# Designing a minibinder for a universal stress protein

The target is a universal stress protein from Deltaproteobacteria bacterium HGW-Deltaproteobacteria-2.

Target sequence: MFAPKNILVPTDFSKYADAALKIAVDMAVTYDANIYLLHAVDNTISRKSLDYGIRYEEIKQIEENSISSSAERLKKQAAAIIKSDKVKVVFDTKLGDPSEIILKEQKAKKVDLIVIASHGKSGIVRYLMGSVATKVAKSAKCPVMVVKI

Starting binder sequence: MARRRRGWRVVEVDVSGMSDEEVDRVVDEMEARMAERRRRLGLPDPDPDLDPDGPYVYAHPIAPIDGILRFAYTGPFDPEEYEEDVAFLRARR

Predicted complex (target, then binder):
């Protein structure tokens, strides 16, 4: 029977990700589940900056700042959306390709449901190959709920 | 507050033996059914900017695992329409 206990919710801080989190919170209340709220800091652009002569130490500082600000944003997002004191939230921020980070986190935390938005900030056209939601839905080892907005 | 599962349903359909393309078609058909239901009820399409907690009539697909496709419902509950969806899903092979 469908009864998730460890729900992974990736977010890019968009309104679409907020909608996905709200649905996941409703499930977490229903099934007495934990929520793992994850932001993957995509370092593809910052790492390409090495090709333009930006120093490695400057890239590391950019990445550290991004992690720190993302951690603060995760807490603010959770406080705004999660009103129940019955929902345990674990926050995490990881550097890397979003789809790879989500799939690795799914295994590491023994996640049994991923709730992900189909319209993140970067993708609105549903035919684009390589969207995070599409890659995750095809590759995950647990159920993946795609919130369609 | 005592009836916290009132508007919350999950339906399962066995899609073992279906190709990925056939499963995608089932998902698309369910999305079309939800859109028609919203129009009939006079409900807006989902818009998180206007009302992120709004009464969205939607069946969110949960990708198949172990041959089981699921849809998680949000929005107003109508038991007759729910049974129609179950019948529709059972008619698929």
């Amino acid at each position: 029977m469908f009864a998730p206990k460890n729900i992974l919710v990736p977010t890019d801080f968009s309104k679409y990700a907020d909608a996905a989190l709200k649905i996941a919170v409703d499930m977490a209340v229903t099934y007495d589940a934990n929520i793992y709220l994850l932001h993957a800091v995509d370092n593809t652009i910052s790492r390409k900056s090495l090709d333009y002569g930006i120093r490695y130490e400057e890239i590391k500082q950019i990445e550290e700042n991004s992690i720190s600000s993302s951690a603060e944003r995760l807490k603010k997002q959770a406080a705004a959306i999660i009103k129940s004191d019955k929902v345990k939230v674990v926050f995490d921020t990881k550097l890397g390709d979003p789809s790879e980070i989500i799939l690795k986190e799914q295994k590491a935390k023994k996640v049994d449901l991923i709730v992900i938005a189909s319209h993140g900030k970067s993708g609105i056209v549903r035919y684009l190959m390589g969207s995070v939601a599409t890659k995750v839905a095809k590759s995950a080892k647990c159920p993946v709920m795609v919130v369609k907005i | 507050m005592a009836r916290r599962r009132r508007g919350w349903r999950v339906v399962e359909v066995d899609v073992s033996g279906m190709s990925d393309e056939e499963v995608d078609r089932v998902v698309d058909e369910m999305e079309a059914r939800m859109a028609e239901r919203r129009r009939r009820l006079g409900l807006p399409d989902p818009d998180p900017d206007l009302d992120p907690d709004g009464p969205y009539v939607y069946a969110h697909p949960i990708a198949p695992i172990d041959g089981i496709l699921r849809f998680a419902y949000t929005g107003p509950f109508d038991p007759e329409e729910y049974e129609e969806d179950v019948a529709f899903l059972r008619a698929r092979r």

Every structure and outcome here comes from computation, and none has been measured.

## Candidate 1

If the starting binder receives Pro48Trp + Pro52Trp + Tyr58Asp + Thr74Met, it is predicted to bind less strongly. Two loop prolines become bulky aromatics, and two strand residues change. Neither design has a reliable placement on the target, so contacts cannot explain the decline. The starting binder remains the parent, the design on which each candidate is built.

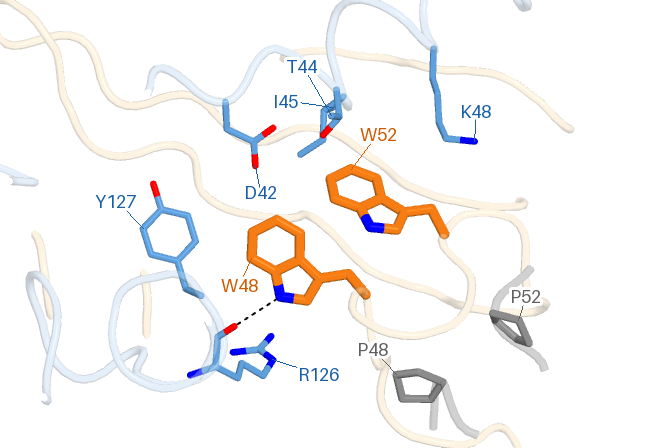
Pro48Trp + Pro52Trp near target Ile45, Arg126 and Tyr127, with the parent overlaid on the new pose, old side chains gray, new ones orange and target residues blue. Each close-up shows one of several predicted models, with close polar atoms joined by dashes; the discussion ignores those that don't recur across predictions.

## Candidate 2

Modelling Trp8Met + Val10Tyr + Ile65Ala + Arg70Asp appears to impair binding. The first strand trades one aromatic for another at a new position, a loop side chain shrinks, and the third strand has a charge reversed. The placement stays uncertain, and the mutations are dropped.

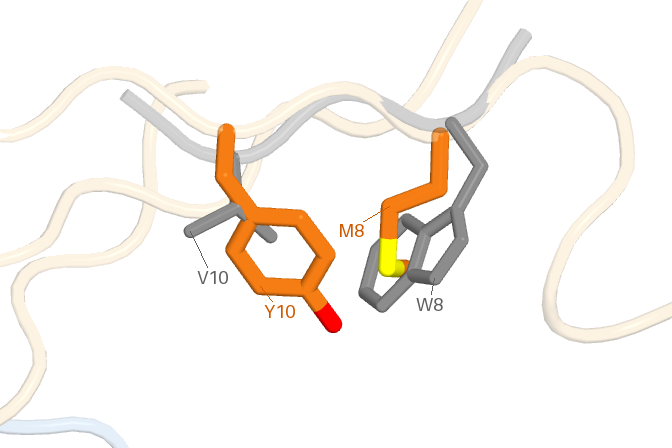
Trp8Met + Val10Tyr, with the parent overlaid and no target residue near enough to draw.

## Candidate 3

Per the model, Glu12Thr + Asp49Asn + His60Met + Arg70Lys probably lowers affinity. The binder loses two negative charges and gains a flexible, nonpolar side chain in its second strand. No dependable interface emerges, and the parent stays.

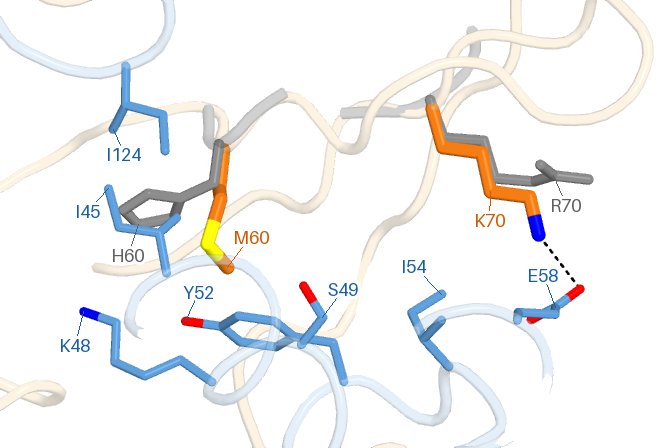
His60Met + Arg70Lys, with the parent overlaid, near target Ile45, Tyr52 and Ile124.

## Candidate 4

For Arg5Thr + Pro48Asp + Pro61Leu + Ile62Leu, the predicted binding outlook is negative. Besides two loop changes, neighboring positions in the second strand become leucine. The docking is again too uncertain to interpret, and nothing is kept.

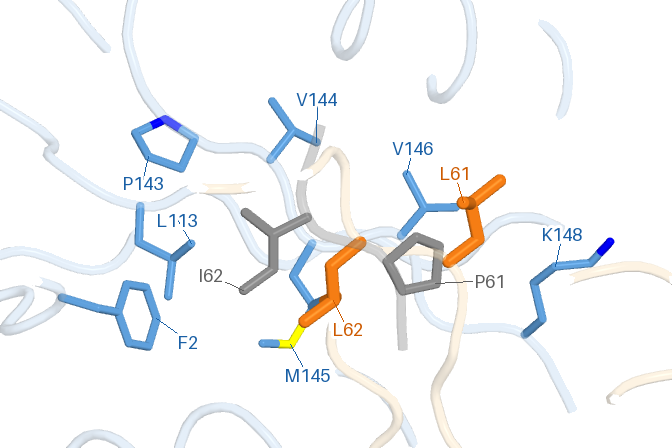
Pro61Leu + Ile62Leu beside target Phe2, Pro143, Met145 and Val146.

## Candidate 5

The Trp8Ile + Ile62Trp + Ile65Tyr + Arg70Tyr variant is a weaker predicted binder than the parent. Aromatic rings in and beyond the second strand offer more surface to bury, but yield no settled pose. The candidate is set aside.

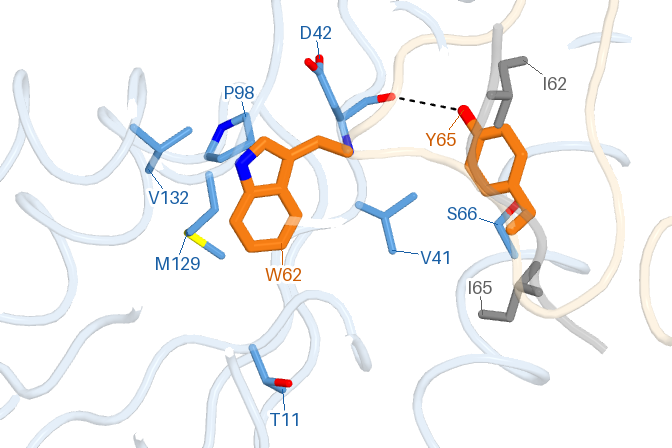
Ile62Trp + Ile65Tyr, with the parent overlaid, near target Val41, Pro98 and Met129.

## Candidate 6

Computationally, the binder carrying His60Ser + Ala72Glu compares unfavorably with the parent. It has a small polar residue in the second strand and a new charge in the third. With no trustworthy pose, the cause is unclear, and both mutations are discarded.

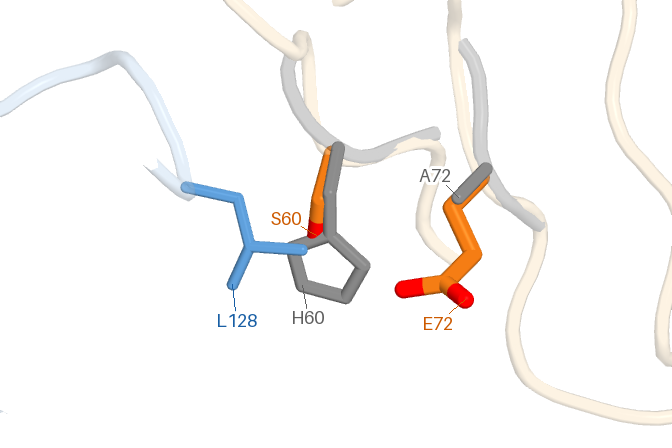
His60Ser + Ala72Glu, with the parent overlaid, near target Leu128.

## Candidate 7

With Glu31Gln + Ile62Tyr, the binder is expected to bind less strongly. The first helix loses a charge and the second strand gains a ring. The model still cannot place the binder with confidence, so the parent is unchanged.

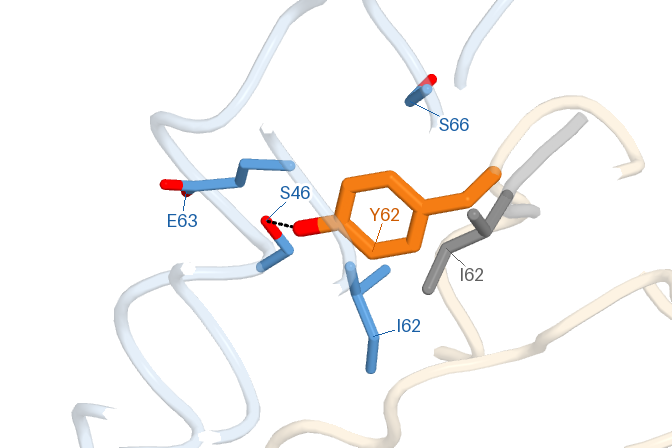
Ile62Tyr, with the parent overlaid, near target Ser46, Ile62 and Glu63.

## Candidate 8

The modelled change is His60Tyr + Ala63Val, and it appears to enhance binding greatly. A confident interface now forms. Binder Tyr60, in the second strand, lies against target Ile23, Met145 and Val147. Binder Val63, in the following loop, meets target Ala137 and Val144 and forms a backbone-to-backbone hydrogen bond with Val144.

A plausible reading is that the larger, more hydrophobic side chains cover nonpolar surface while the binder's backbone pairs with the target's strand. The mutations arrive together, so neither can take sole credit. This becomes the parent.

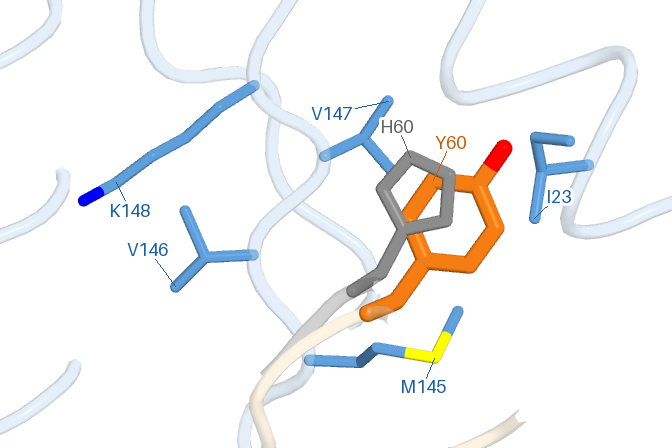
His60Tyr against target Ile23, Met145 and Val147.

## Candidate 9

According to the model, Leu43Tyr + Ile65Gln probably leaves affinity about the same. Binder loop position 43 has no lasting target contact with either side chain. At loop position 65, isoleucine's packing against target Pro143 gives way to a glutamine hydrogen bond with the backbone of target Cys142. Binder Asp28 also reaches target Ser122. The gains and loss may roughly cancel, and the parent is retained.

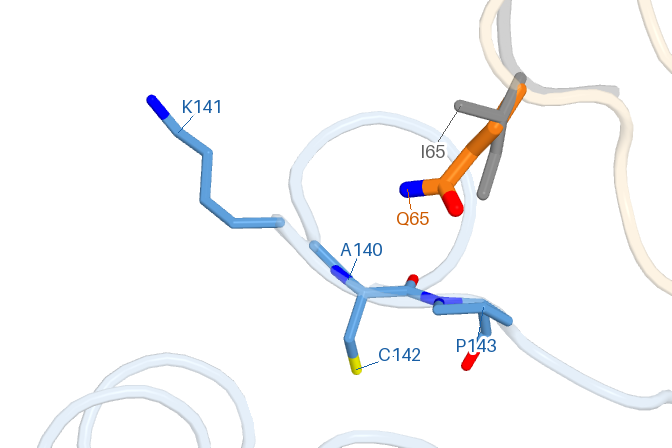
Ile65Gln beside target Cys142 and Pro143.

## Candidate 10

For Glu31Asp + Asp47Thr + Leu50Phe + Ile65Gln, the predicted outlook is positive. In the binder's first helix, Glu31 only grazes target Lys148, whereas the shorter Asp31 forms a salt bridge with it. Loop residue Leu50 only brushes target Lys22, whereas Phe50 rests on Ala19, Lys22 and Ile23 of the target helix and hydrogen-bonds to Lys22 through its backbone. Binder Tyr56 gains a hydrogen bond to target Asp26.

Binder position 47 stays in marginal contact with target Ile149, and Gln65 repeats the exchange seen in the neutral candidate 9. The ring and the salt bridge are therefore the likeliest contributors, though neither is tested alone. All four mutations carry forward.

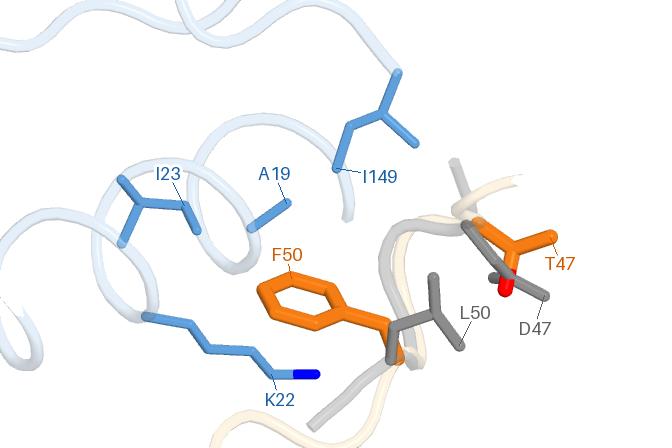
Leu50Phe + Asp47Thr near target Ala19, Lys22, Ile23 and Ile149.

## Candidate 11

Set against the parent, Arg6Gln + Glu21Ile + Asp49Glu + Tyr60His is a weaker predicted binder. Binder His60 still meets target Met145 and Val147 but no longer reaches Ile23, suggesting that tyrosine's longer ring system spans this patch better.

That is not the only difference. Binder position 6 loses faint contacts with target Asp26 and Thr30, while Glu49 only skims target Lys15 and Lys22, and position 21 stays clear. Binder Asp20 and Asp24 lose packing around target Gly123, Val125 and Arg126, although Gln65 gains some at Cys142 and Pro143. The parent stands.

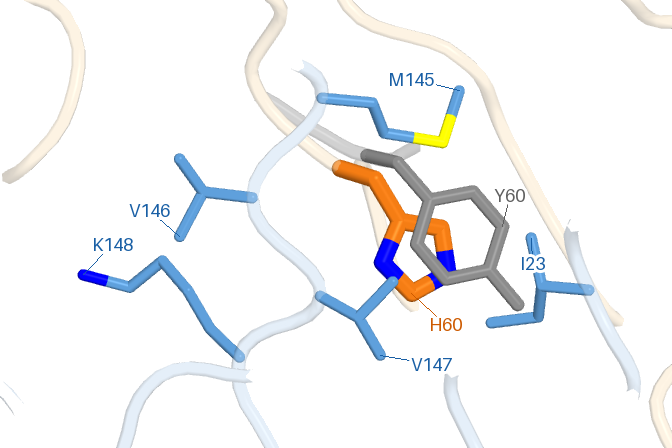
Tyr60His near target Ile23, Met145 and Val147.

## Candidate 12

In the computation, Asp24Gln + Pro61Trp compares very unfavorably with the parent, and the binder loses its well-defined placement. In the parent, helix residue Asp24 hydrogen-bonds to the backbone of target Ile124, Val125 and Arg126 and forms a salt bridge with Arg126. Strand residue Pro61 sits against target Ile124 and Lys148 and shares a backbone hydrogen bond with Val146.

A short carboxylate suits the exposed backbone amides at the start of a helix, and neutral glutamine may substitute poorly. Tryptophan may also crowd the paired strands. Either could account for the loss, and neither is kept.

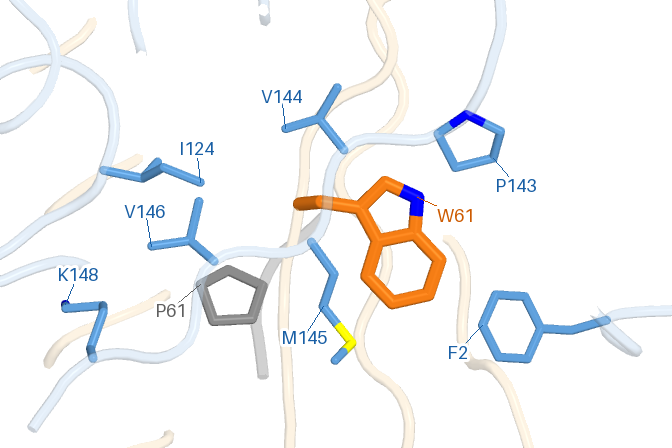
Pro61Trp, overlaid on the parent's pose, near target Ile124, Val146 and Lys148.

## Candidate 13

Given Pro46Ile + Tyr73Val, the binder is predicted to bind more strongly. In the binder loop, Pro46 hardly reaches target Ile149, while Ile46 settles against it, a natural pairing of branched nonpolar side chains. Position 73 in the third strand has no steady contact before or after, but could act indirectly. Binder Asp28 and Tyr56 also gain packing with target Ser122 and Asp26, respectively. Both mutations join the parent.

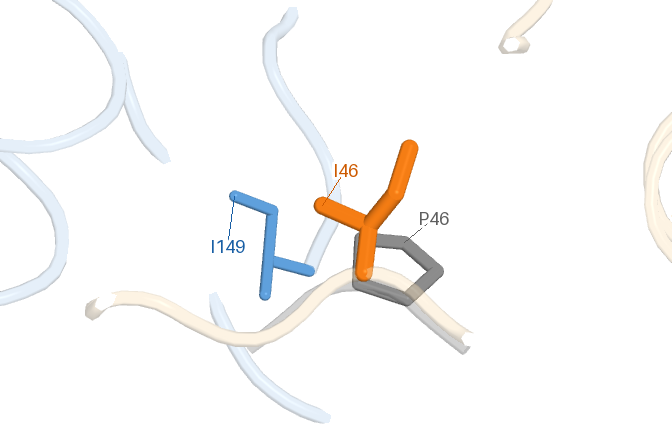
Pro46Ile beside target Ile149.

## Candidate 14

Here the model takes Asp28Glu + Asp31Ser + Ile46Leu + Ile62Ser, which appears to impair binding. Binder Asp28 touches target Ser122 and hydrogen-bonds to the Gly123 backbone, while the longer Glu28 only grazes Gly123. Ser31 gives up the salt bridge to target Lys148. Binder Ile62 covers target Phe2, Pro143 and Met145, but small, polar Ser62 keeps only Met145. Leu46 preserves the contact with target Ile149.

Binder Asp24, Val27 and Tyr60 also lose packing. New contacts from binder Phe50 to target Ile149 and from binder Gln65 to target Ala137 apparently do not compensate. The losses cannot be separated, and the parent stays.

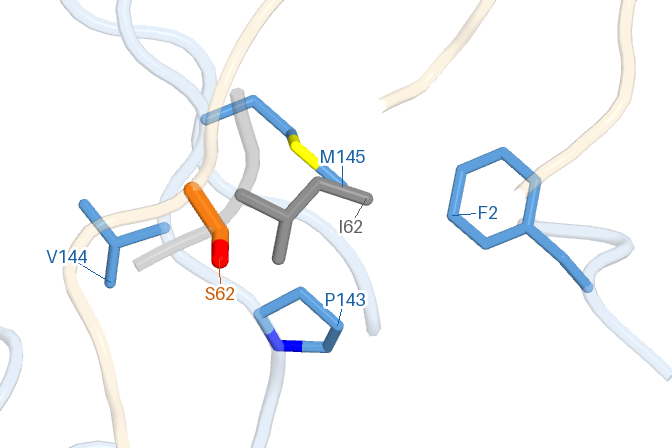
Ile62Ser near target Phe2, Pro143 and Met145.

## Candidate 15

By the model's estimate, Arg5Glu + Val57Ile + Tyr58His + Thr74Val probably boosts affinity. Binder positions 5, in a loop, and 57, in the second strand, have no steady target contact before or after. His58 loses the hydrogen bond that Tyr58 makes to the backbone of target Lys148, and Val74, in the third strand, gains only a glancing contact with target Asp26. Binder Asp24 and Pro61 lose packing with target Arg126 and Lys148, respectively. The contacts do not explain this improvement. All four mutations are kept.

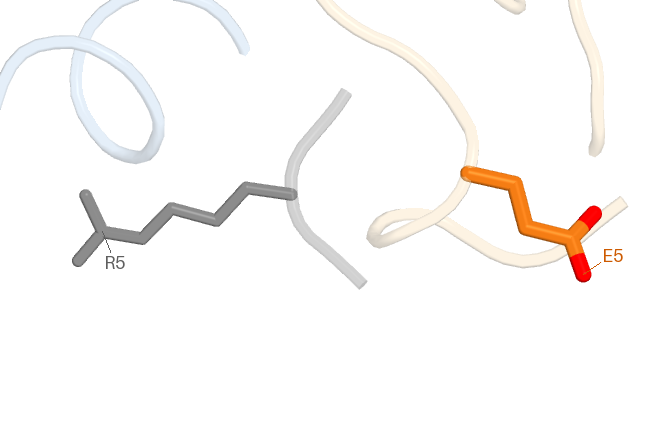
Arg5Glu, with the parent overlaid and no target residue near enough to draw.

## The final design

Candidate 15 is the best design overall, combining the mutations of candidates 8, 10, 13 and 15. It has a confident modelled interface and is predicted to bind far better than the start.

Final sequence: MARRERGWRVVEVDVSGMSDEEVDRVVDEMDARMAERRRRLGLPDITPDFDPDGPYIHAYPIVPQDGILRFAVVGPFDPEEYEEDVAFLRARR

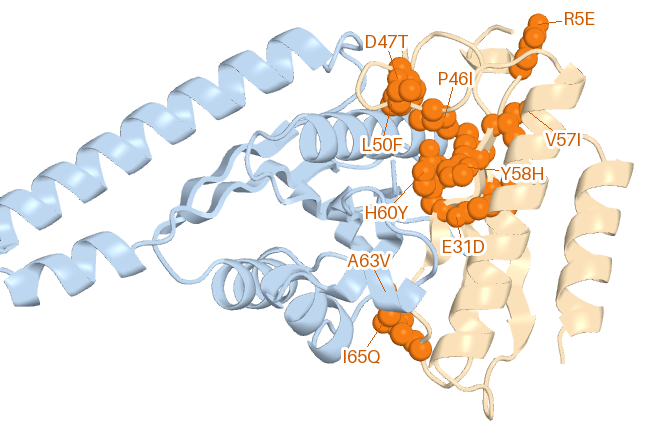
The final complex, with the target pale blue, the binder pale orange and side chains that differ from the start as orange spheres.

## What this target wants

The predictions favor a binder that pairs with the target's strand, here through backbone hydrogen bonds from binder Pro61 and Val63 to target Val146 and Val144. Alongside, they favor hydrophobic cover: binder Tyr60 over target Ile23, Met145 and Val147, Ile62 over Phe2, Pro143 and Met145, and Val63 against Ala137. Binder Phe50, Trp8 and Tyr56 add aromatic rings along the target helix around Ile23, while binder Arg3 and Arg6 form salt bridges with target Asp26.

On the binder's first helix, short acidic side chains are favored: Asp24 and Asp28 for the target backbone from Gly123 to Val125, and Asp31 for target Lys148.

The predictions argue against shrinking binder positions 60 and 62, putting a bulky residue at 61, or replacing those aspartates. Each caution rests on mutations made in combination, so it points to a likely cause rather than an isolated one.